Client: My target is bacterial ribosome-binding factor A: MATTRQRRVAELLKQEISQILQREVSDPRVGFATVTGVEVTSDLREARVFVSVLGDQQQAEQSLAALQRAAGYVRSLLGRRVDLRVTPTLTFALDRSLELGSRVVDLIEQLEEEEDVGSGTRPAPGAEEEA

My starting design is a 71-residue minibinder: SPMVAEEMRRARFFYIAKVILAIRRAVSRMLAAGPTPENRARYARILRRALRILYREYVREMRAIRRRAAQ

Predicted complex (target, then binder):
Amino acid sequence: MATTRQRRVAELLKQEISQILQREVSDPRVGFATVTGVEVTSDLREARVFVSVLGDQQQAEQSLAALQRAAGYVRSLLGRRVDLRVTPTLTFALDRSLELGSRVVDLIEQLEEEEDVGSGTRPAPGAEEEA
Amino acid sequence: SPMVAEEMRRARFFYIAKVILAIRRAVSRMLAAGPTPENRARYARILRRALRILYREYVREMRAIRRRAAQ
């Protein structure tokens, strides 16, 4: 269970790392990546940075590898931007929770359309409820 | 390898999560369309196909993990 300090630091890191990735990292292999969350250890020495990447699975894996290669550079920039006693080491991971929901919704929609070939009728998009 | 085992556990976890979400989504869509016998059968077919596709994706992911580990 994350402490109040862990949550505050995680949110700070999320904001600062997001800006660094947008403005200071120009490697084209990173692609279009968005920071979706950060988790820090209780001693604040390590941070896991979750990213969502626009593209297919292969592009996402390539972006992740590029981000991990740049982790030391990103950490050095982070250390100049935040007032922490120790700048945490960074590990990047794909945020698969967003991918899971979107993949399932897209898959069901695709199969509905394949069932509807020739009829063209389906429920309004806003009629769905999650359990 | 501990890293390979962790990748396999994550892949299985996400596959199970997608199956649960697919069931929930298909039921939600069927109810929205009206739970007539026709719609129950239609969404049963859709769900069966979706689960087959998700399983094939899962198997493909597991094979890819093993290939990377063998390199």

How does it sit?

Consultant: Every structure and outcome here is a prediction from modeled complexes, with nothing measured. The binder's two helices lie against a target helix. On the first, F14, K18, L21 and R25 cover the target's L100, V104, V105 and I108. On the second, I46, A50, I53 and L54 cover its L107, I108 and L111. Salt bridges flank this nonpolar strip.

Client: Round one makes A17F, A22F and R49I. The alanines graze the target's L100, V104 and I108, while R49 touches its L111 and pairs with its E114. Is the variant worse at binding?

Consultant: Yes, it is predicted to be worse, with no reliable pose. The rings may crowd the interface, or the salt bridge may be missed.

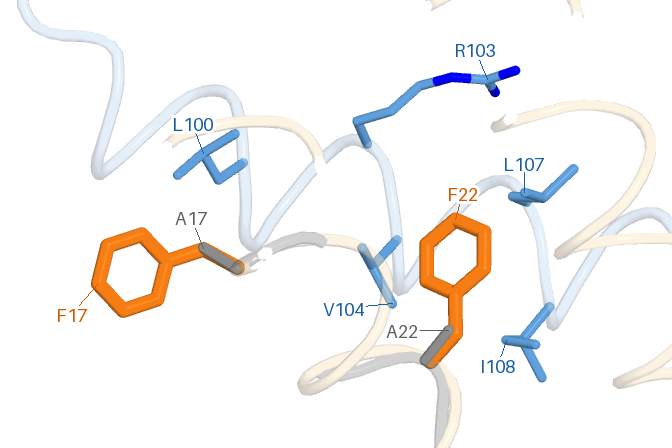
A17F and A22F near the target's L100, V104 and I108, with old side chains gray, new ones orange and target residues blue. The close-ups each come from a single predicted structure, whose polar contacts are dashed; a bond that most other predictions lack is treated as absent in the text.

Client: Next is R42K alone. R42 pairs with the target's D116 and hydrogen-bonds to its E112 backbone. Is binding predicted to be stronger?

Consultant: No, it appears comparable, so the starting design stays. Lysine keeps only the salt bridge, suggesting the backbone bond is dispensable.

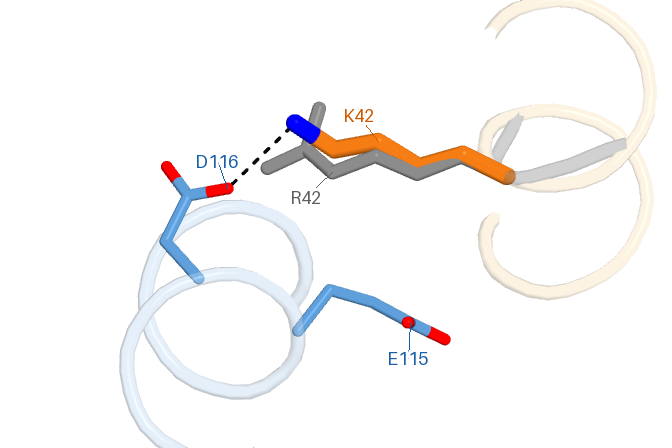
R42K beside the target's E115 and D116.

Client: F14 rests on the target's L100, R25 on its V105 and I108, and Y43 hydrogen-bonds to its E112. With F14Y, R25K and Y43F, do we lose affinity?

Consultant: Yes, predicted affinity falls, and placement becomes uncertain. Phenylalanine lacks Y43's hydrogen-bonding hydroxyl, a plausible cause, though no change is isolated.

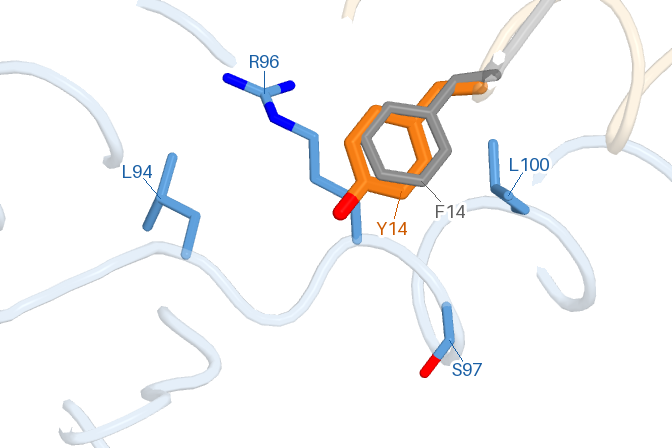
F14Y near the target's S97 and L100.

Client: E6L and R9K replace first-helix residues with no steady target contact. Does this variant gain or lose affinity?

Consultant: It gains predicted affinity and becomes the best design so far. L6 brushes E39 on a target strand, while K9 makes no lasting contact. Removing a negative charge near that glutamate may help.

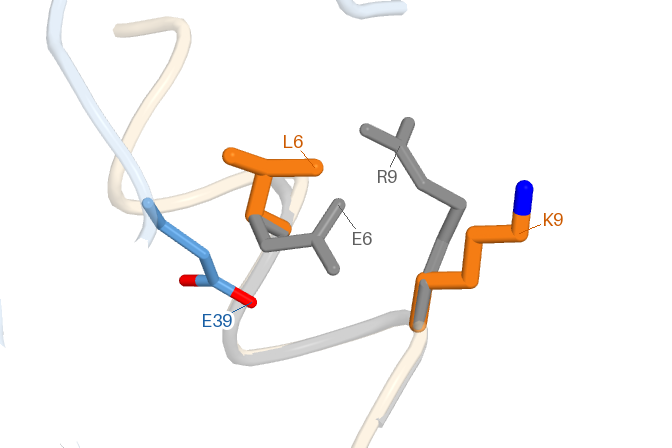
E6L and R9K with the target's E39.

Client: On that design, Y43 bonds to the target's E112 and L54 touches its L107. Which way do Y43L and L54F push binding?

Consultant: Downward, in the prediction, leaving no dependable pose. The hydroxyl is gone again, and a ring may fit poorly against L107.

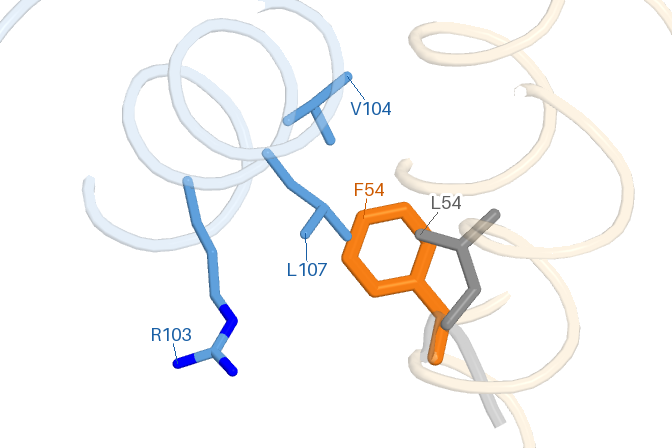
L54F near the target's R103, V104 and L107.

Client: Now L6H, R10I and R29Q. L6 skims the target's E39, R10 touches its F50 and pairs with its D95, and R29 pairs with its E112. Is binding worse?

Consultant: Yes, far worse by prediction, with no settled placement. Both arginines face acidic partners, so losing their charges is a likely contributor.

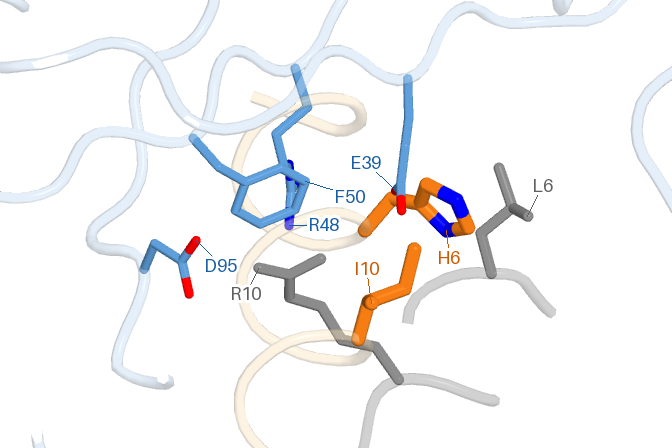
L6H and R10I near the target's E39, R48, F50 and D95.

Client: F14 lies against the target's S97 and L100. Is F14E predicted to bind more strongly?

Consultant: Yes, it appears stronger, and we carry it forward. E14 still touches L100, while the binder's P2 now meets the target's D43, and L6 its V40 and R48. Perhaps shedding the ring lets the helix's start settle against the target's strands.

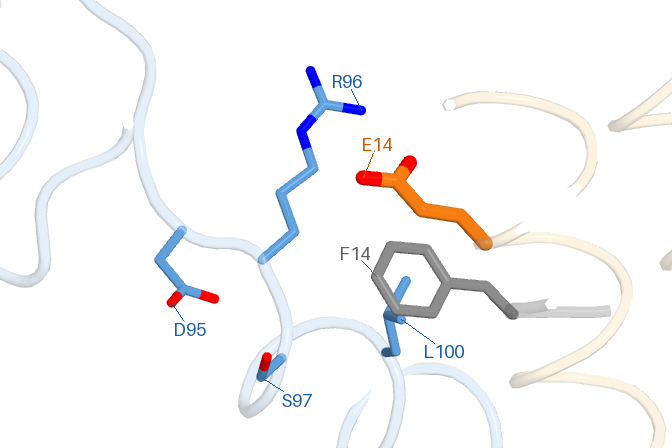
F14E beside the target's R96, S97 and L100.

Client: The binder's E7 only grazes the target's R48. If we make E7M, do we lose affinity?

Consultant: Yes, predicted affinity falls steeply, and the pose is unresolved. So light a contact hardly explains that.

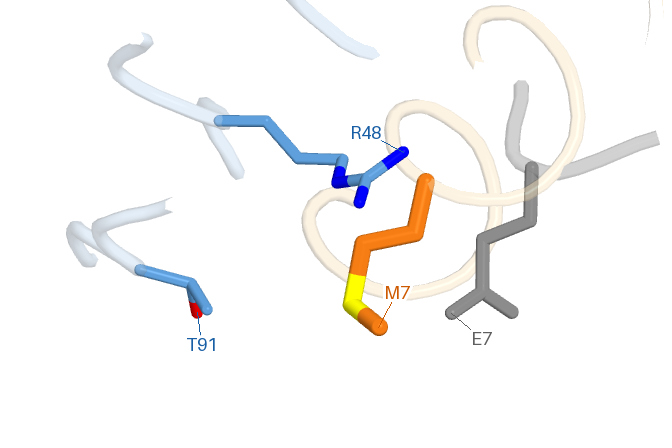
E7M near the target's R48 and T91.

Client: Take V4A, K18V and R52E. K18 lies on the target's L100 and V104; the others have no steady contact. Is affinity gained or lost?

Consultant: It is gained in the model, making this the best design so far. V18 keeps those contacts, A4 and E52 stay clear, and the binder's E14 now pairs with the target's R96. Valine plausibly suits this nonpolar patch better than lysine, but the credit belongs to the set.

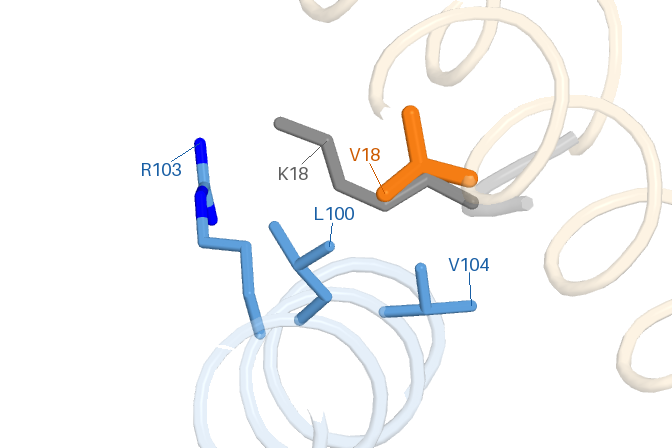
K18V beside the target's L100, R103 and V104.

Client: E38 is off the interface, R42 pairs with the target's D116, and I53 touches its L107. Which way do E38A, R42E and I53V push binding?

Consultant: Sharply downward, as predicted, with no trustworthy pose. Since lysine is tolerated at 42, I suspect glutamate repels D116. The shorter valine may also cover L107 less well.

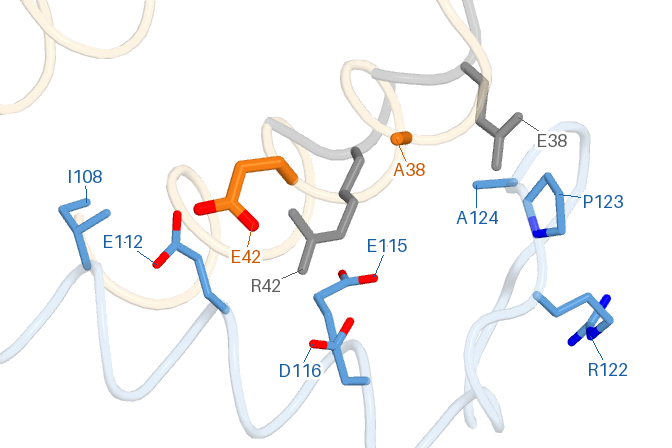
R42E and E38A with the target's E112, E115 and D116.

Client: What about K9W, R25Q and L54N? K9 brushes the target's A2, R25 covers its V105 and I108, and L54 its L107. Is binding worse?

Consultant: Yes, it is modeled as worse. W9 merely skims the target's M1 and E39, Q25 keeps only I108, and N54 lets go of L107. The binder's L6 also loses packing. Poorer nonpolar coverage probably outweighs R29's new salt bridge to the target's E109.

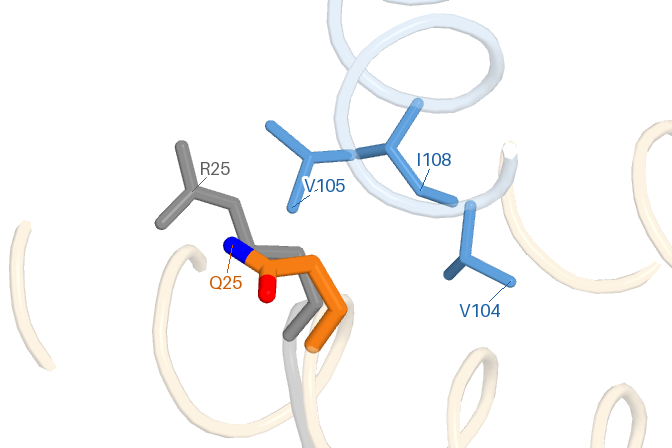
R25Q near the target's V104, V105 and I108.

Client: E7 touches the target's R48, E38 touches nothing steadily, and Y43 bonds to the target's E112. Are E7S, E38D and Y43W predicted to strengthen binding?

Consultant: No, it appears much weaker, with placement in doubt. Every replacement of Y43 accompanies a loss, which suggests tyrosine suits E112, though it is never changed alone.

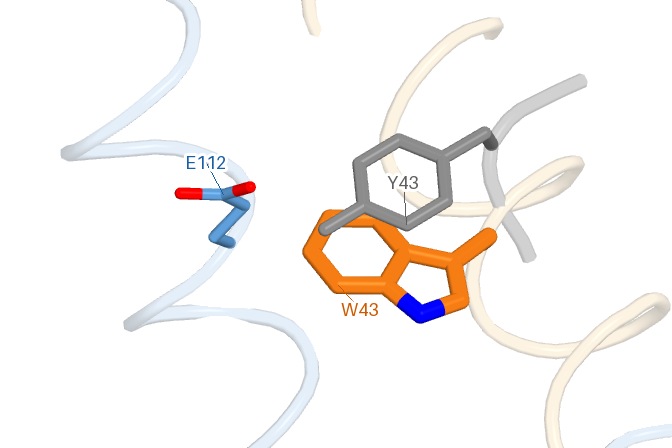
Y43W beside the target's E112.

Client: Now A5D, A17L and R42K. Neither alanine holds a steady contact here, and R42 engages the target's D116 and E112 backbone. Do we lose affinity?

Consultant: No, we gain it in the prediction, and keep all three. D5 stays clear, L17 lightly touches the target's L100, and K42 retains D116. R42K alone was neutral, so the others may be responsible, perhaps through leucine extending the nonpolar face.

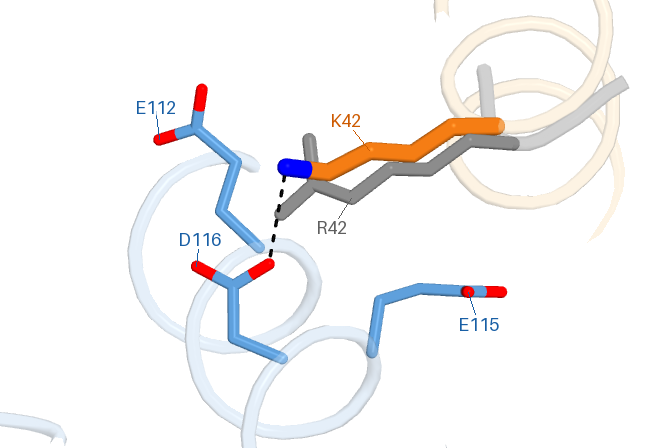
R42K near the target's E112, E115 and D116.

Client: Y15, on the first helix, has no steady target contact. Does Y15H gain or lose affinity?

Consultant: It loses a great deal of predicted affinity, and no clear pose emerges. The contacts don't explain this; tyrosine might support the binder's own fold.

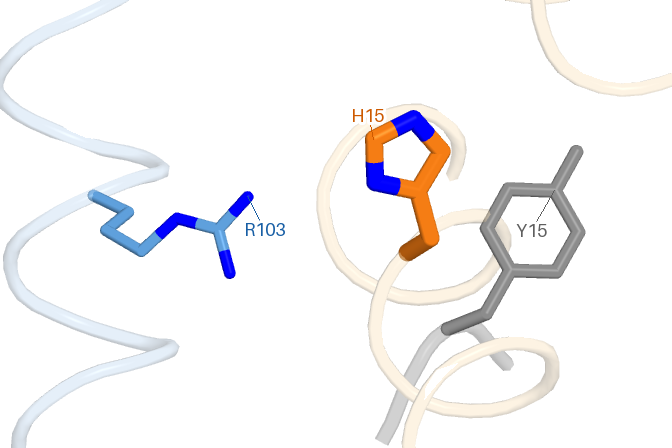
Y15H with the target's R103.

Client: Next come E7M, R48E and A64E. E7 grazes the target's R48, while the binder's own R48 and A64 are off the interface. Which way does binding move?

Consultant: It is predicted to stay put, so we keep the best design so far. M7 lies against the target's R48, and neither new glutamate makes contact. E7M's earlier cost evidently depends on the surrounding sequence.

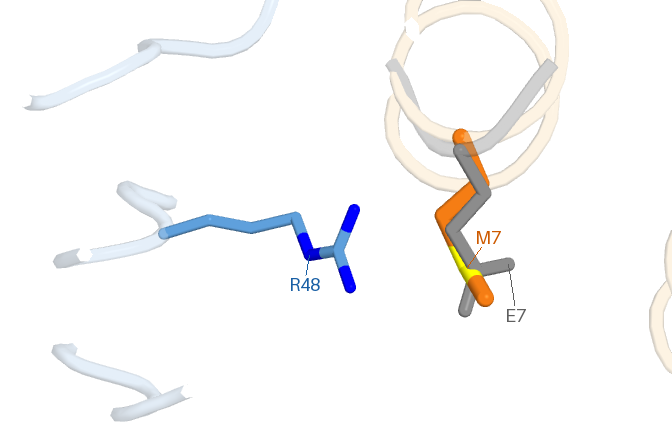
E7M beside the target's R48.

Client: V27R, R48E and R56E all replace binder residues without steady target contacts. Is binding worse?

Consultant: No, it is predicted to be equivalent, and nothing is carried forward. The new side chains also stay clear of the target, presumably why their charges matter little.

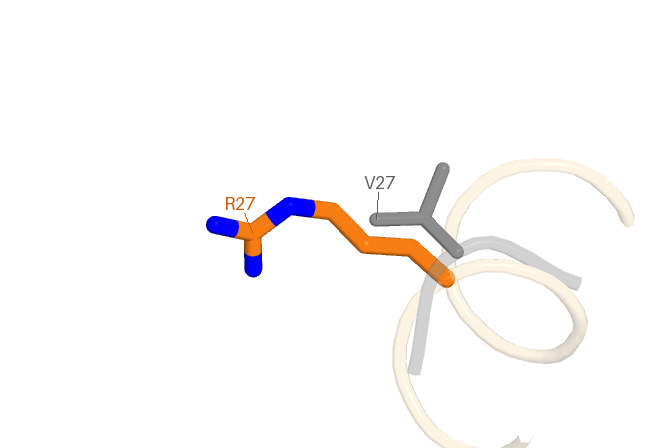
V27R, with no target residue close enough to draw.

Client: L21 rests on the target's V104, R45 pairs with its E115, and A50 touches its L107. Are L21H, R45Q and A50L predicted to bind more strongly?

Consultant: No, the variant appears far weaker and has no convincing pose. A polar ring against V104, a lost charge or crowding at L107 could each contribute.

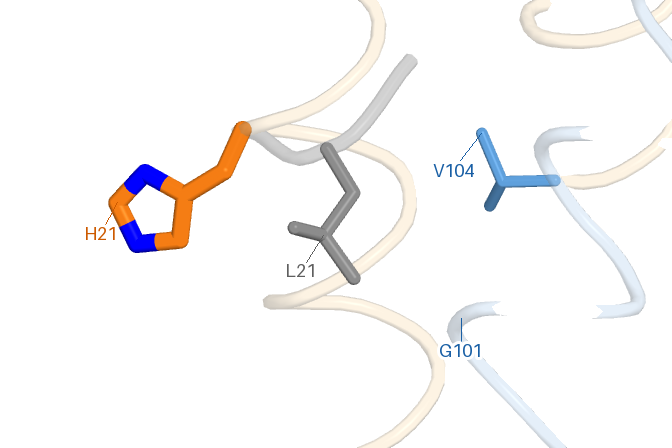
L21H near the target's G101 and V104.

Client: A22 brushes the target's V104 and I108, while R29 and R45 pair with its E112 and E115. With A22K, R29D and R45K, do we lose affinity?

Consultant: Yes, predicted affinity drops heavily, leaving the pose uncertain. Aspartate probably repels E112, and lysine at 22 may put bulk and charge against a nonpolar patch.

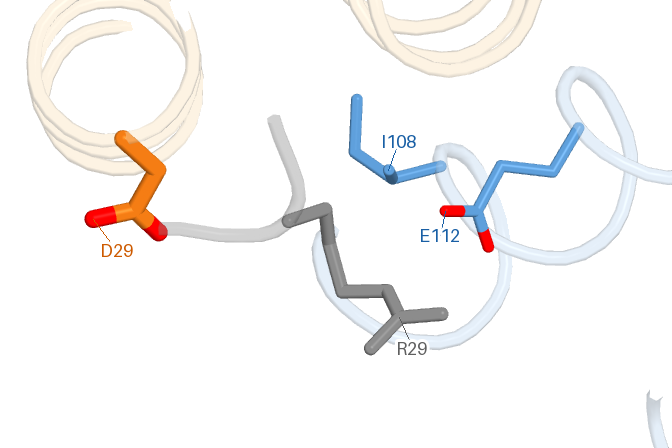
R29D near the target's I108 and E112.

Client: Which design is best overall?

Consultant: The one from round thirteen: SPMADLEMKRARFEYILVVILAIRRAVSRMLAAGPTPENRAKYARILRRALEILYREYVREMRAIRRRAAQ

It carries V4A, A5D, E6L, R9K, F14E, A17L, K18V, R42K and R52E. It is predicted to bind far better than the start, with a confidently modeled interface.

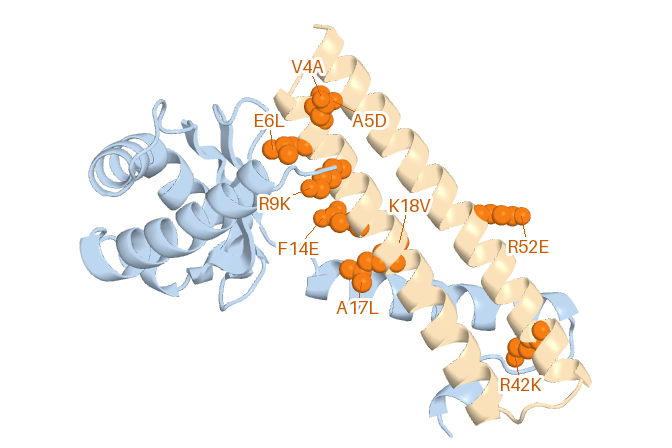
The final complex, with the target pale blue, the binder pale orange and side chains that differ from the start as orange spheres.

Client: So what does this target want from a binder?

Consultant: The predictions favor nonpolar cover for its helix from L100 to L111, supplied by the binder's V18, L21, I46, A50, I53 and L54 and the long side chain of R25. They favor positive charges at binder positions 29, 42 and 45, facing the target's E112, D116 and E115, with Y43 bonding to E112. The binder's E14 and E57 meet the target's R96 and R103, while L6 and R10 reach its strands around E39 and F50.

They disfavor acids at binder positions 29 and 42, polar residues at 21 and 54, bulk at 22 and 50, and replacing Y15 or Y43. Apart from Y15H, those warnings come from combined changes, so each is an inference.